# A nanobody on the surface of an HPr protein

The surface this nanobody covers is a largely hydrophobic helical patch, with a strand along one side and loops and a lysine at its rim. It belongs to a protein from Anaerobium acetethylicum annotated as PTS HPr component phosphorylation site. All structures and binding effects here, however plausible, are computed rather than measured.

Target sequence: MHKIPVFLSDKEAVSKFVDIIKKFEYHCDLCCGNYAVDAKSLVGVAPLRGAPNLELIIHSEKPDKLIQSIEQYCC

Starting nanobody: EVQLVESGGGLVQPGGSLRLSCAASGRTDSILVSGWFRQAPGKGRELVASILTPGGRTYYPDSVEGRFTISRDNAKRMVYLQMNSLRAEDTAVYYCAAIGKYSRSSEEQYWGQGTQVTVSS

Computed backbone of the complex, before any changes:
């Protein structure tokens, strides 16, 4: 399990982020405080645009390709 | 398990307004995010609004921001989409959607049947 701090600055970032995560078969959660949404769910991720202190939780032993793909959203 | 039923669609002139309603039933206390999607003929579904239950954070794409407002009435188990300054390009079937708390899969998204909105003179 890997925890990556992320920030989604605009509406395009939300859409691209979700599309990238969907390409991977393993599960990912996007956590905001005490709440988590499926990082593959556009309706769930969208209201987190601009939210501080987001963490992507990657449930894989081999997250490197995903992390590389989302590097522009990492804090 | 959550059931969603939309209402309020119809025919309206350009510049007009409509208010869509989404009634939720079942285990509605588990809903974390509610939203509205639309689908025009020959196009994919487009997210037009969402609202996070805790804190009430909202999202709108640029195509509707300033014209559409999502709101939630927890006591009535209702989610609304107020659509103002409607344009021909807003013509679509509008779907209510919800996801539950701690969902680990997109398969736990709930969808309504859709309501038609037509903007024409």
């Amino acid at each position: 399990m890997h925890k990556i701090p992320v920030f989604l600055s605009d509406k395009e970032a939300v859409s691209k982020f979700v599309d990238i995560i969907k390409k991977f078969e393993y599960h990912c959660d996007l956590c905001c405080g005490n709440y988590a949404v499926d990082a593959k769910s556009l309706v769930g991720v969208a209201p987190l645009r601009g939210a501080p202190n987001l963490e992507l939780i990657i449930h894989s032993e081999k997250p490197d390709k995903l992390i590389q793909s989302i590097e522009q959203y990492c804090c | 398990e959550v059931q969603l039923v939309e209402s309020g669609g119809g025919l309206v002139q350009p510049g007009g307004s409509l208010r869509l309603s989404c009634a939720a039933s079942g285990r509605t206390d588990s809903i974390l995010v509610s939203g509205w999607f639309r689908q025009a003929p020959g196009k994919g579904r487009e997210l037009v609004a969402s609202i996070l239950t805790p804190g009430g954070r909202t999202y709108y794409p640029d195509s509707v921001e300033g014209r559409f407002t999502i709101s939630r009435d927890n006591a009535k188990r209702m989610v609304y989409l107020q659509m103002n300054s409607l344009r021909a390009e807003d013509t679509a079937v509008y779907y209510c959607a919800a996801i539950g708390k701690y969902s680990r899969s997109s398969e736990e998204q709930y969808w309504g049947q859709g309501t038609q909105v037509t903007v024409s003179s």

Residues are numbered sequentially along each chain, without an antibody numbering scheme. Each trial edits the best nanobody so far, called the template.

## CDR2 and neighbouring CDR1

Trial 1. What affinity change is expected from Leu52 to Ile with Tyr59 to Val?

Result: A large predicted decrease. In the template's CDR2, Leu52 rests on target Pro47, while Tyr59 lies against target Lys11 and Ala46. The variant cannot be placed reliably. Its beta-branched side chains may cover these residues poorly, but neither edit can be blamed alone.

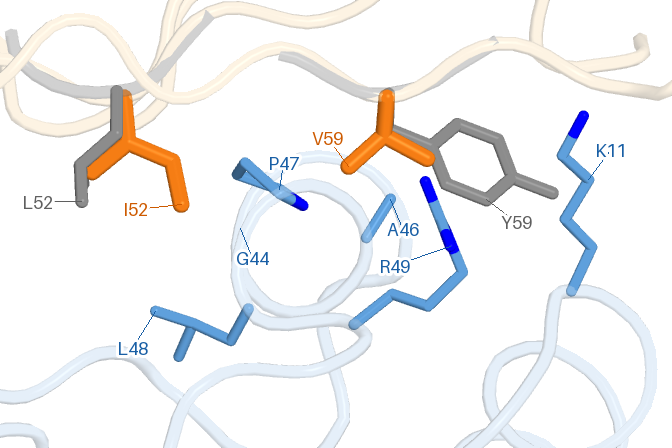
Leu52 to Ile and Tyr59 to Val overlaid on the template's pose, with old side chains gray, new ones orange and target residues, including Lys11, Ala46 and Pro47, blue. Dashes in these pictures mark polar contacts in a single prediction; a bond that most other predictions lack is treated as absent in the text.

Trial 2. Does Tyr59 to Arg tend to improve or spoil binding?

Result: It is predicted to spoil it badly. No dependable binding mode emerges. Arginine removes the aromatic ring and may bring a positive charge too close to target Lys11.

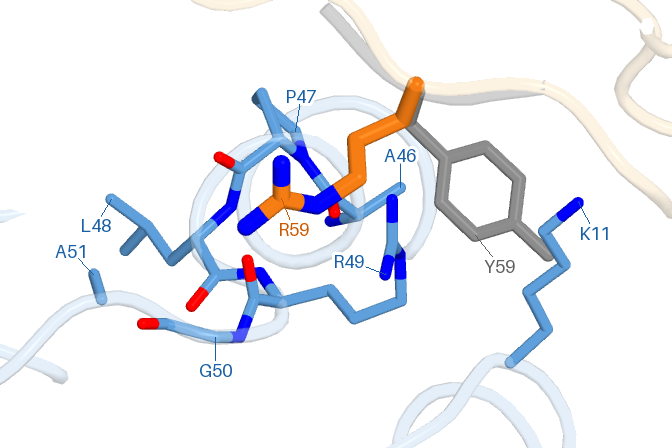
Tyr59 to Arg overlaid on the template's pose, near target Lys11, Ala46 and Pro47.

Trial 3. Following Ser34 to Ile, how does the binder compare with the template?

Result: Its modelled binding is worse. This CDR1 serine only grazes target Val43, and the variant's placement is uncertain, so contacts do not explain the loss.

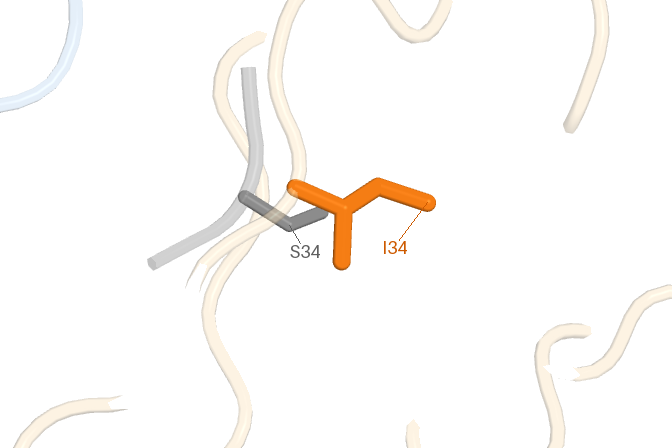
Ser34 to Ile, with no target residue close enough to draw.

Trial 4. Would the Arg57 to Asn variant bind less well than the template?

Result: Yes, less well by prediction. Arg57, in CDR2, lies along target Pro47 and Ala51 and hydrogen-bonds to the backbone of target Arg49. Asparagine is probably too short to do the same, though there is no trustworthy structure to check.

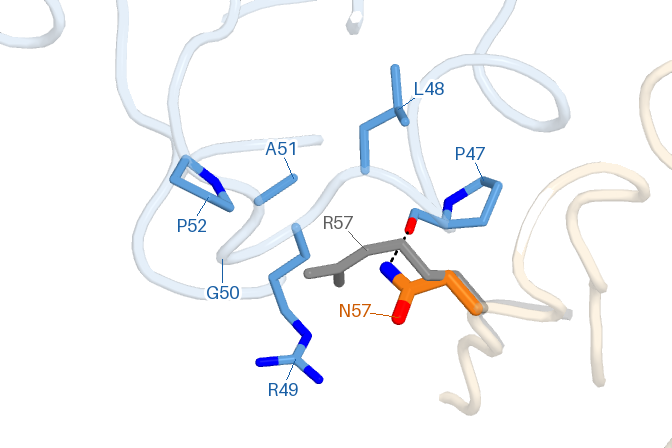
Arg57 to Asn beside target Pro47, Arg49 and Ala51.

## Around target Val43 and the nearby loop

Trial 5. Would the Ile99 to Leu variant outcompete the template?

Result: Yes, it is predicted to, and it becomes the template. This CDR3 side chain shifts its contact from target Val43 to Ser41. Leucine has the same size but branches farther from the backbone, which may suit the surface better.

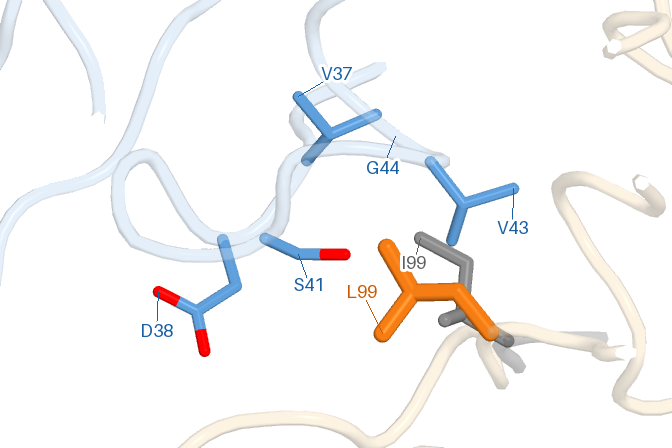
Ile99 to Leu among target Val37, Ser41 and Val43.

Trial 6. What is the expected affinity change for Arg57 to Gln with Thr58 to Met?

Result: A computed decrease. In this template, Arg57 hydrogen-bonds to the target backbone at Pro47 and Arg49, whereas glutamine merely brushes Pro47. Thr58 skims that same proline, and methionine finds no lasting contact. Binder Leu99 gains contact with target Val37, apparently too little to compensate.

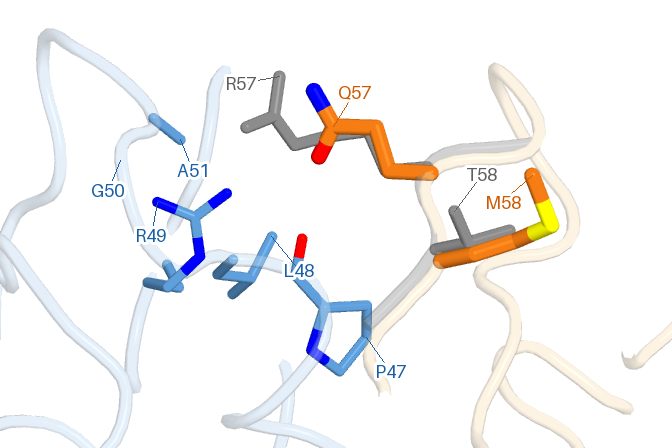
Arg57 to Gln and Thr58 to Met near target Pro47, Arg49 and Ala51.

Trial 7. Is Val33 to Lys likely to help or harm binding?

Result: It is expected to harm it severely. Val33, in CDR1, sits against target Val43 and Gly44. The variant has no convincing fit, plausibly because a long, charged side chain is hard to bury there.

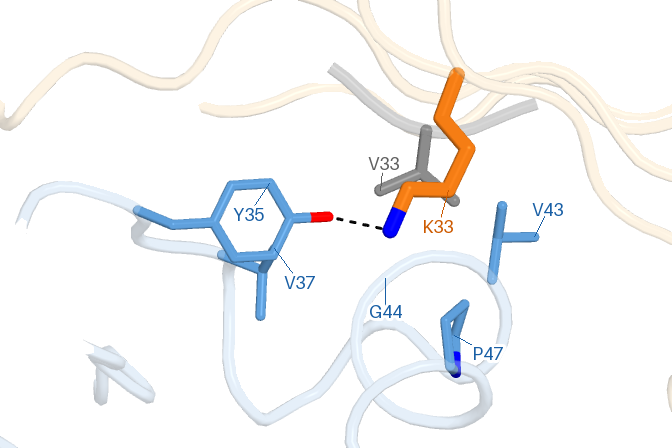
Val33 to Lys near target Val37, Val43 and Gly44.

Trial 8. After Ser34 to Asp, how does binding compare with the template's?

Result: It is modelled as comparable, and the edit is not kept. Both side chains make only glancing contact with target Val43. Since aspartate is tolerated, isoleucine's trouble may have been its branched, hydrophobic bulk.

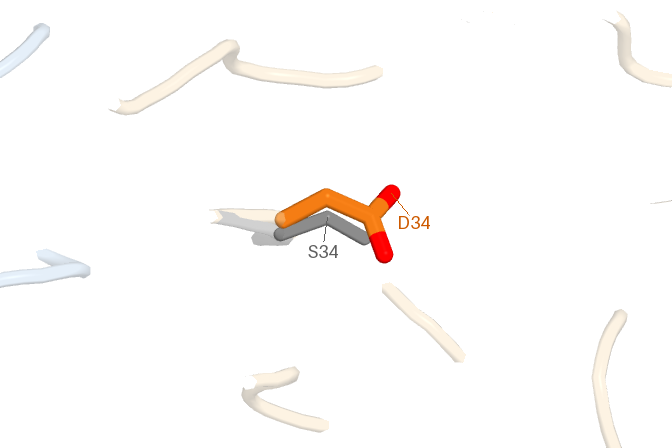
Ser34 to Asp, with no target residue near enough to show.

## The patch around target Pro47

Trial 9. Would Leu52 to Phe with Glu107 to Pro weaken binding?

Result: No, predicted binding improves, and both edits are carried forward. Where leucine met target Pro47, phenylalanine also reaches Tyr35 and Leu48, spanning strand and helix. Binder Ser50 settles against target Val43 and Pro47 and hydrogen-bonds to the Val43 backbone, while binder Arg104 loses its salt bridge to target Asp29. Position 107, in CDR3, has no steady target contact before or after. The ring offers the more visible explanation, but the two edits are not tested apart.

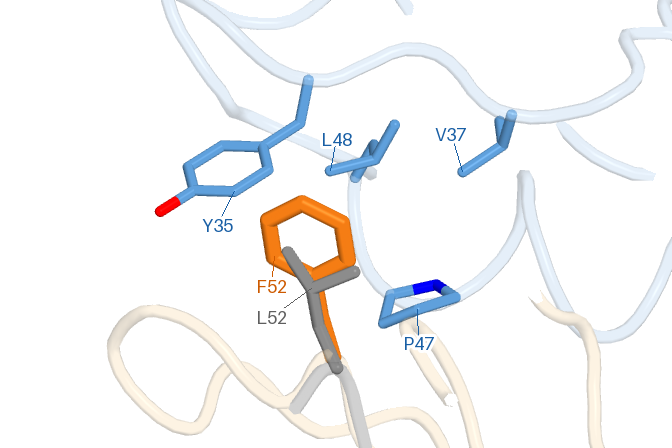
Leu52 to Phe among target Tyr35, Val37, Pro47 and Leu48.

Trial 10. Would the Arg57 to Tyr variant beat the template to the target?

Result: No, it is expected to lose heavily. Tyrosine keeps contact with target Pro47 but gives up Ala51 and the hydrogen bond to Arg49. A new contact between binder Phe52 and target Val37 seems a poor exchange.

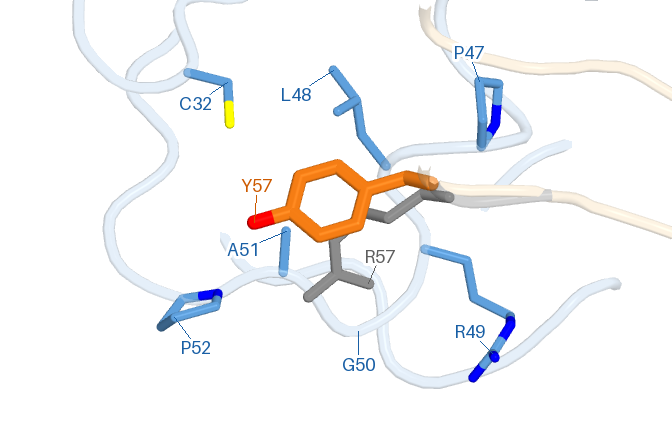
Arg57 to Tyr beside target Pro47, Arg49 and Ala51.

Trial 11. How is affinity expected to change with Ser50 to Asp?

Result: A steep predicted drop. This CDR2 serine fits closely against target Val43 and Pro47, and the variant finds no reliable placement. Burying a carboxylate among hydrophobic side chains and backbone carbonyls is probably costly.

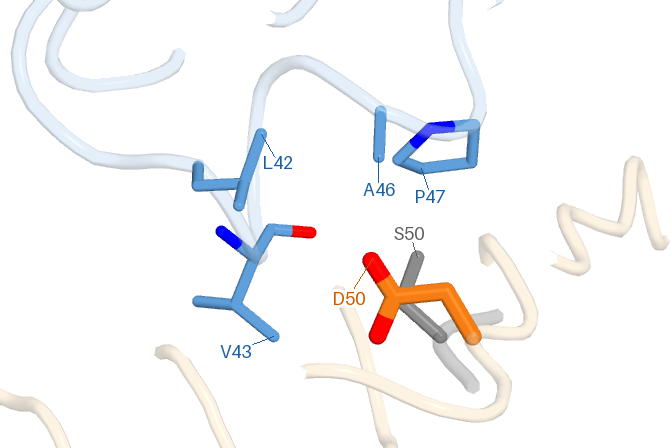
Ser50 to Asp near target Leu42, Val43, Ala46 and Pro47.

Trial 12. Does Arg57 to Ile tend to strengthen or weaken binding?

Result: It greatly weakens computed binding. The complex is too uncertain to read, but isoleucine lacks both arginine's reach and a side-chain donor for the backbone of target Arg49.

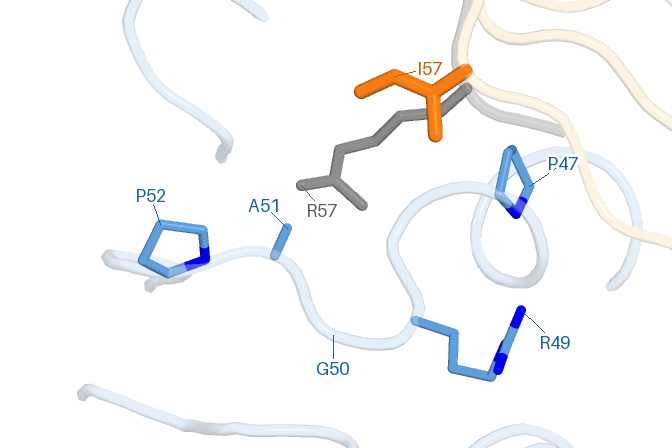
Arg57 to Ile near target Pro47, Arg49 and Ala51.

Trial 13. Following Arg57 to Ser, how does the binder measure up to the template?

Result: It is predicted to bind far worse. Serine scarcely reaches target Pro47 and loses Arg49 and Ala51. Binder Ser50 also loses its hydrogen bond to target Val43, suggesting that the disturbance spreads.

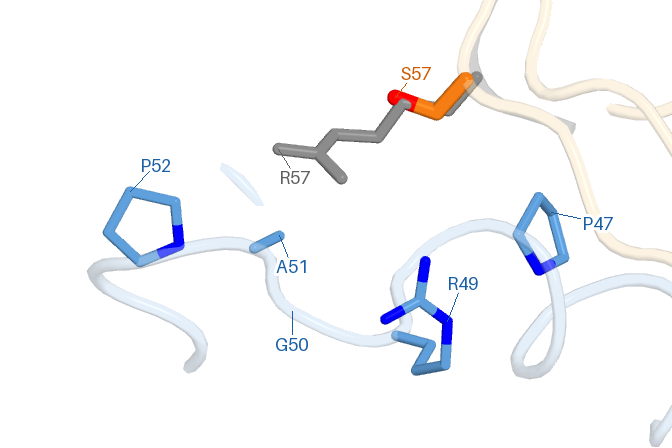
Arg57 to Ser with target Pro47, Arg49 and Ala51.

Trial 14. Would the Ser50 to Trp variant bind less well than the template?

Result: Yes, far less well in the prediction. No credible bound arrangement appears. Tryptophan probably overfills the space that serine occupies against target Val43 and Pro47.

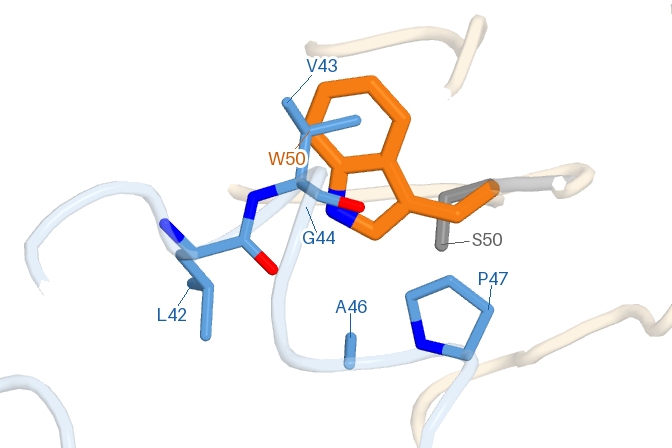
Ser50 to Trp overlaid on the template's pose, near target Val43, Ala46 and Pro47.

## CDR1 and CDR2 across the strand and helix

Trial 15. Would a variant with Leu32 to Tyr and Pro54 to Ser outcompete the template?

Result: No, it is modelled to lose by a wide margin. Leu32 covers target Tyr35 and Val37. Its replacement keeps Val37 and hydrogen-bonds to the target backbone at Ala36, but leaves Tyr35. Ser54 retains proline's contact with target Tyr35 and adds a hydrogen bond to it. Binder Tyr102 and Arg104 also gain hydrogen bonds, to target His27 and His59 respectively. These gains do not explain the outcome; lost hydrophobic fit or loop rigidity might.

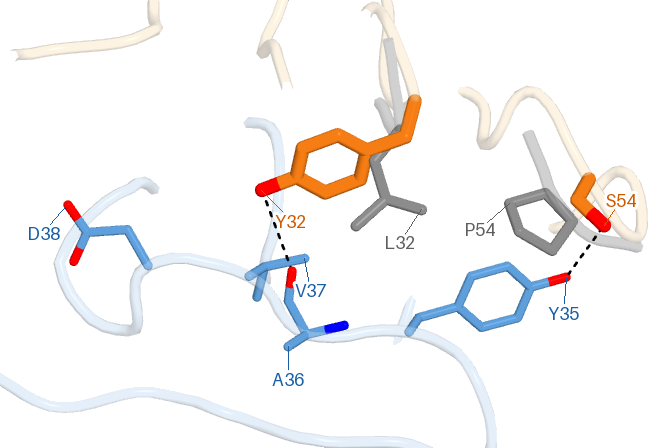
Leu32 to Tyr and Pro54 to Ser along target Tyr35, Ala36 and Val37.

Trial 16. What affinity change is expected from Val33 to Ser?

Result: A large predicted increase, and the edit joins the template. Valine's packing against target Val43 and Gly44 gives way to a hydrogen bond with the Val43 backbone. Binder Leu99 picks up contact with target Ser41, while target Val43 loses its contact with binder Leu47 and its hydrogen bond with binder Ser50. A small hydroxyl may satisfy the backbone in a space that lysine could not use.

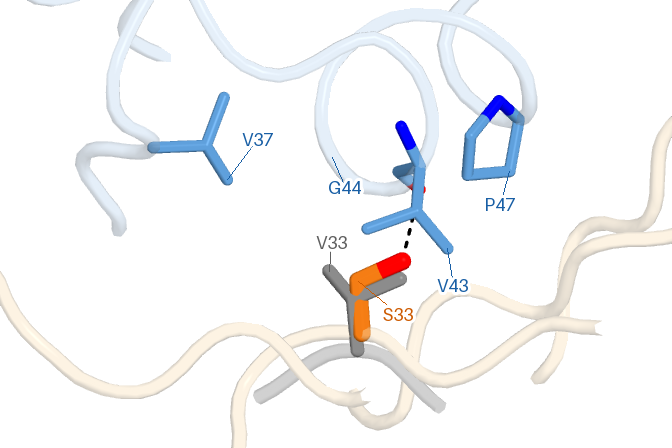
Val33 to Ser beside target Val37, Val43, Gly44 and Pro47.

Trial 17. Does Ile51 to Val tend to improve or spoil binding?

Result: Neither, by prediction, so the template stays. Both versions of this CDR2 residue only skim target Pro47, so trimming it probably changes little.

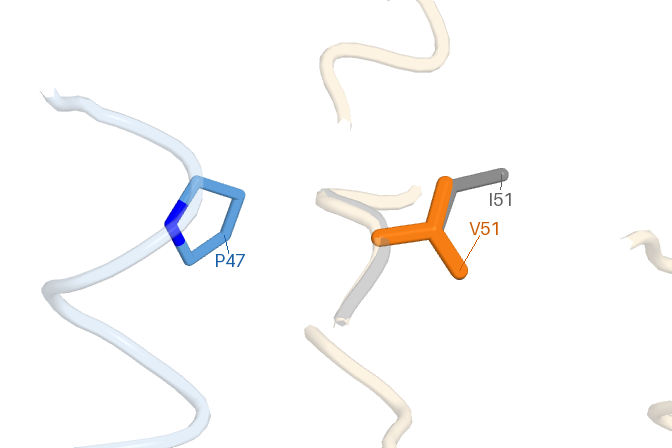
Ile51 to Val near target Pro47.

Trial 18. After Gly35 to Val, how does the binder compare with the template?

Result: Its expected binding is much worse. Binder Gly35 lies just within reach of target Val43, and the variant cannot be positioned with confidence. A side chain here may take up room that Val43 needs.

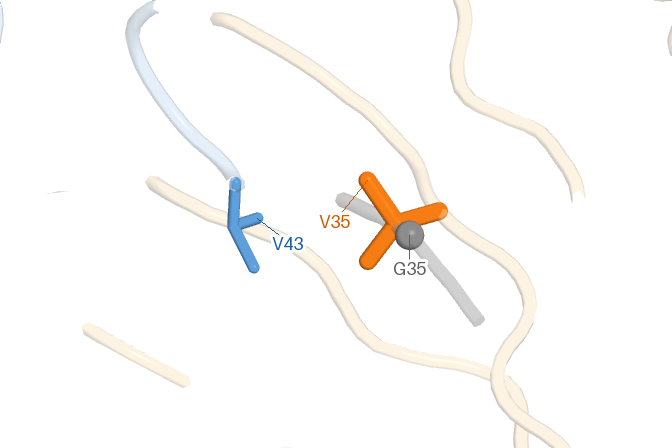
Gly35 to Val beside target Val43.

Trial 19. Would the Gly35 to Ser variant bind less well than the template?

Result: Yes, it is predicted to bind far less well, again without a reliable structure. Even a small side chain seems too much, whether it crowds target Val43 or disturbs the nanobody itself.

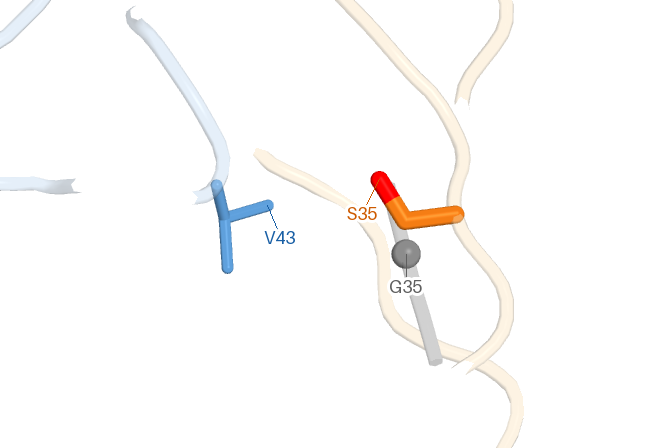
Gly35 to Ser beside target Val43.

## The whole interface

The best design carries Val33 to Ser, Leu52 to Phe, Ile99 to Leu and Glu107 to Pro. It is predicted to bind far better than the start, with a confidently modelled interface.

Final nanobody: EVQLVESGGGLVQPGGSLRLSCAASGRTDSILSSGWFRQAPGKGRELVASIFTPGGRTYYPDSVEGRFTISRDNAKRMVYLQMNSLRAEDTAVYYCAALGKYSRSSPEQYWGQGTQVTVSS

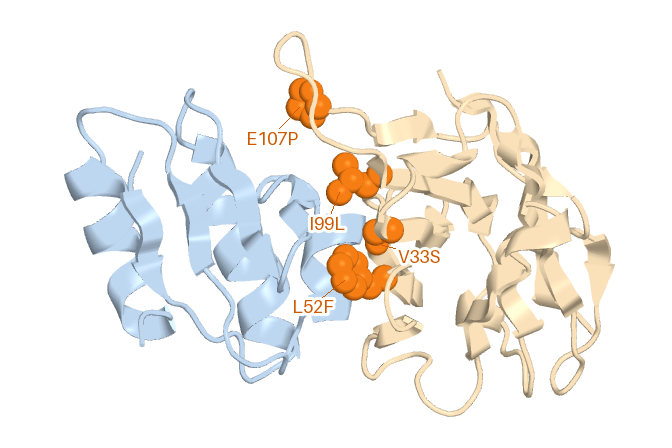
The final complex, with the target pale blue, the binder pale orange and side chains that differ from the start as orange spheres.

The predictions favor small binder residues around target Val43: a backbone-bonding serine at 33, glycine at 35 and serine at 50. Around them they favor hydrophobic cover, with Leu99 on target Val37 and Ser41, and Leu32 and Pro54 on target Tyr35. Binder Phe52, tested only alongside Pro107, links target Tyr35 to Pro47 and Leu48.

At the rim, they favor keeping binder Arg57, long enough to lie along target Pro47 and bond to the Arg49 backbone. They also favor aromatic Tyr59 beside target Lys11, which forms salt bridges with the binder's unedited Asp62 and Glu65.

The edits to avoid, by these predictions, are those that bring charge or bulk to binder positions 33 and 50, add a side chain at 35, or replace Arg57 or Tyr59.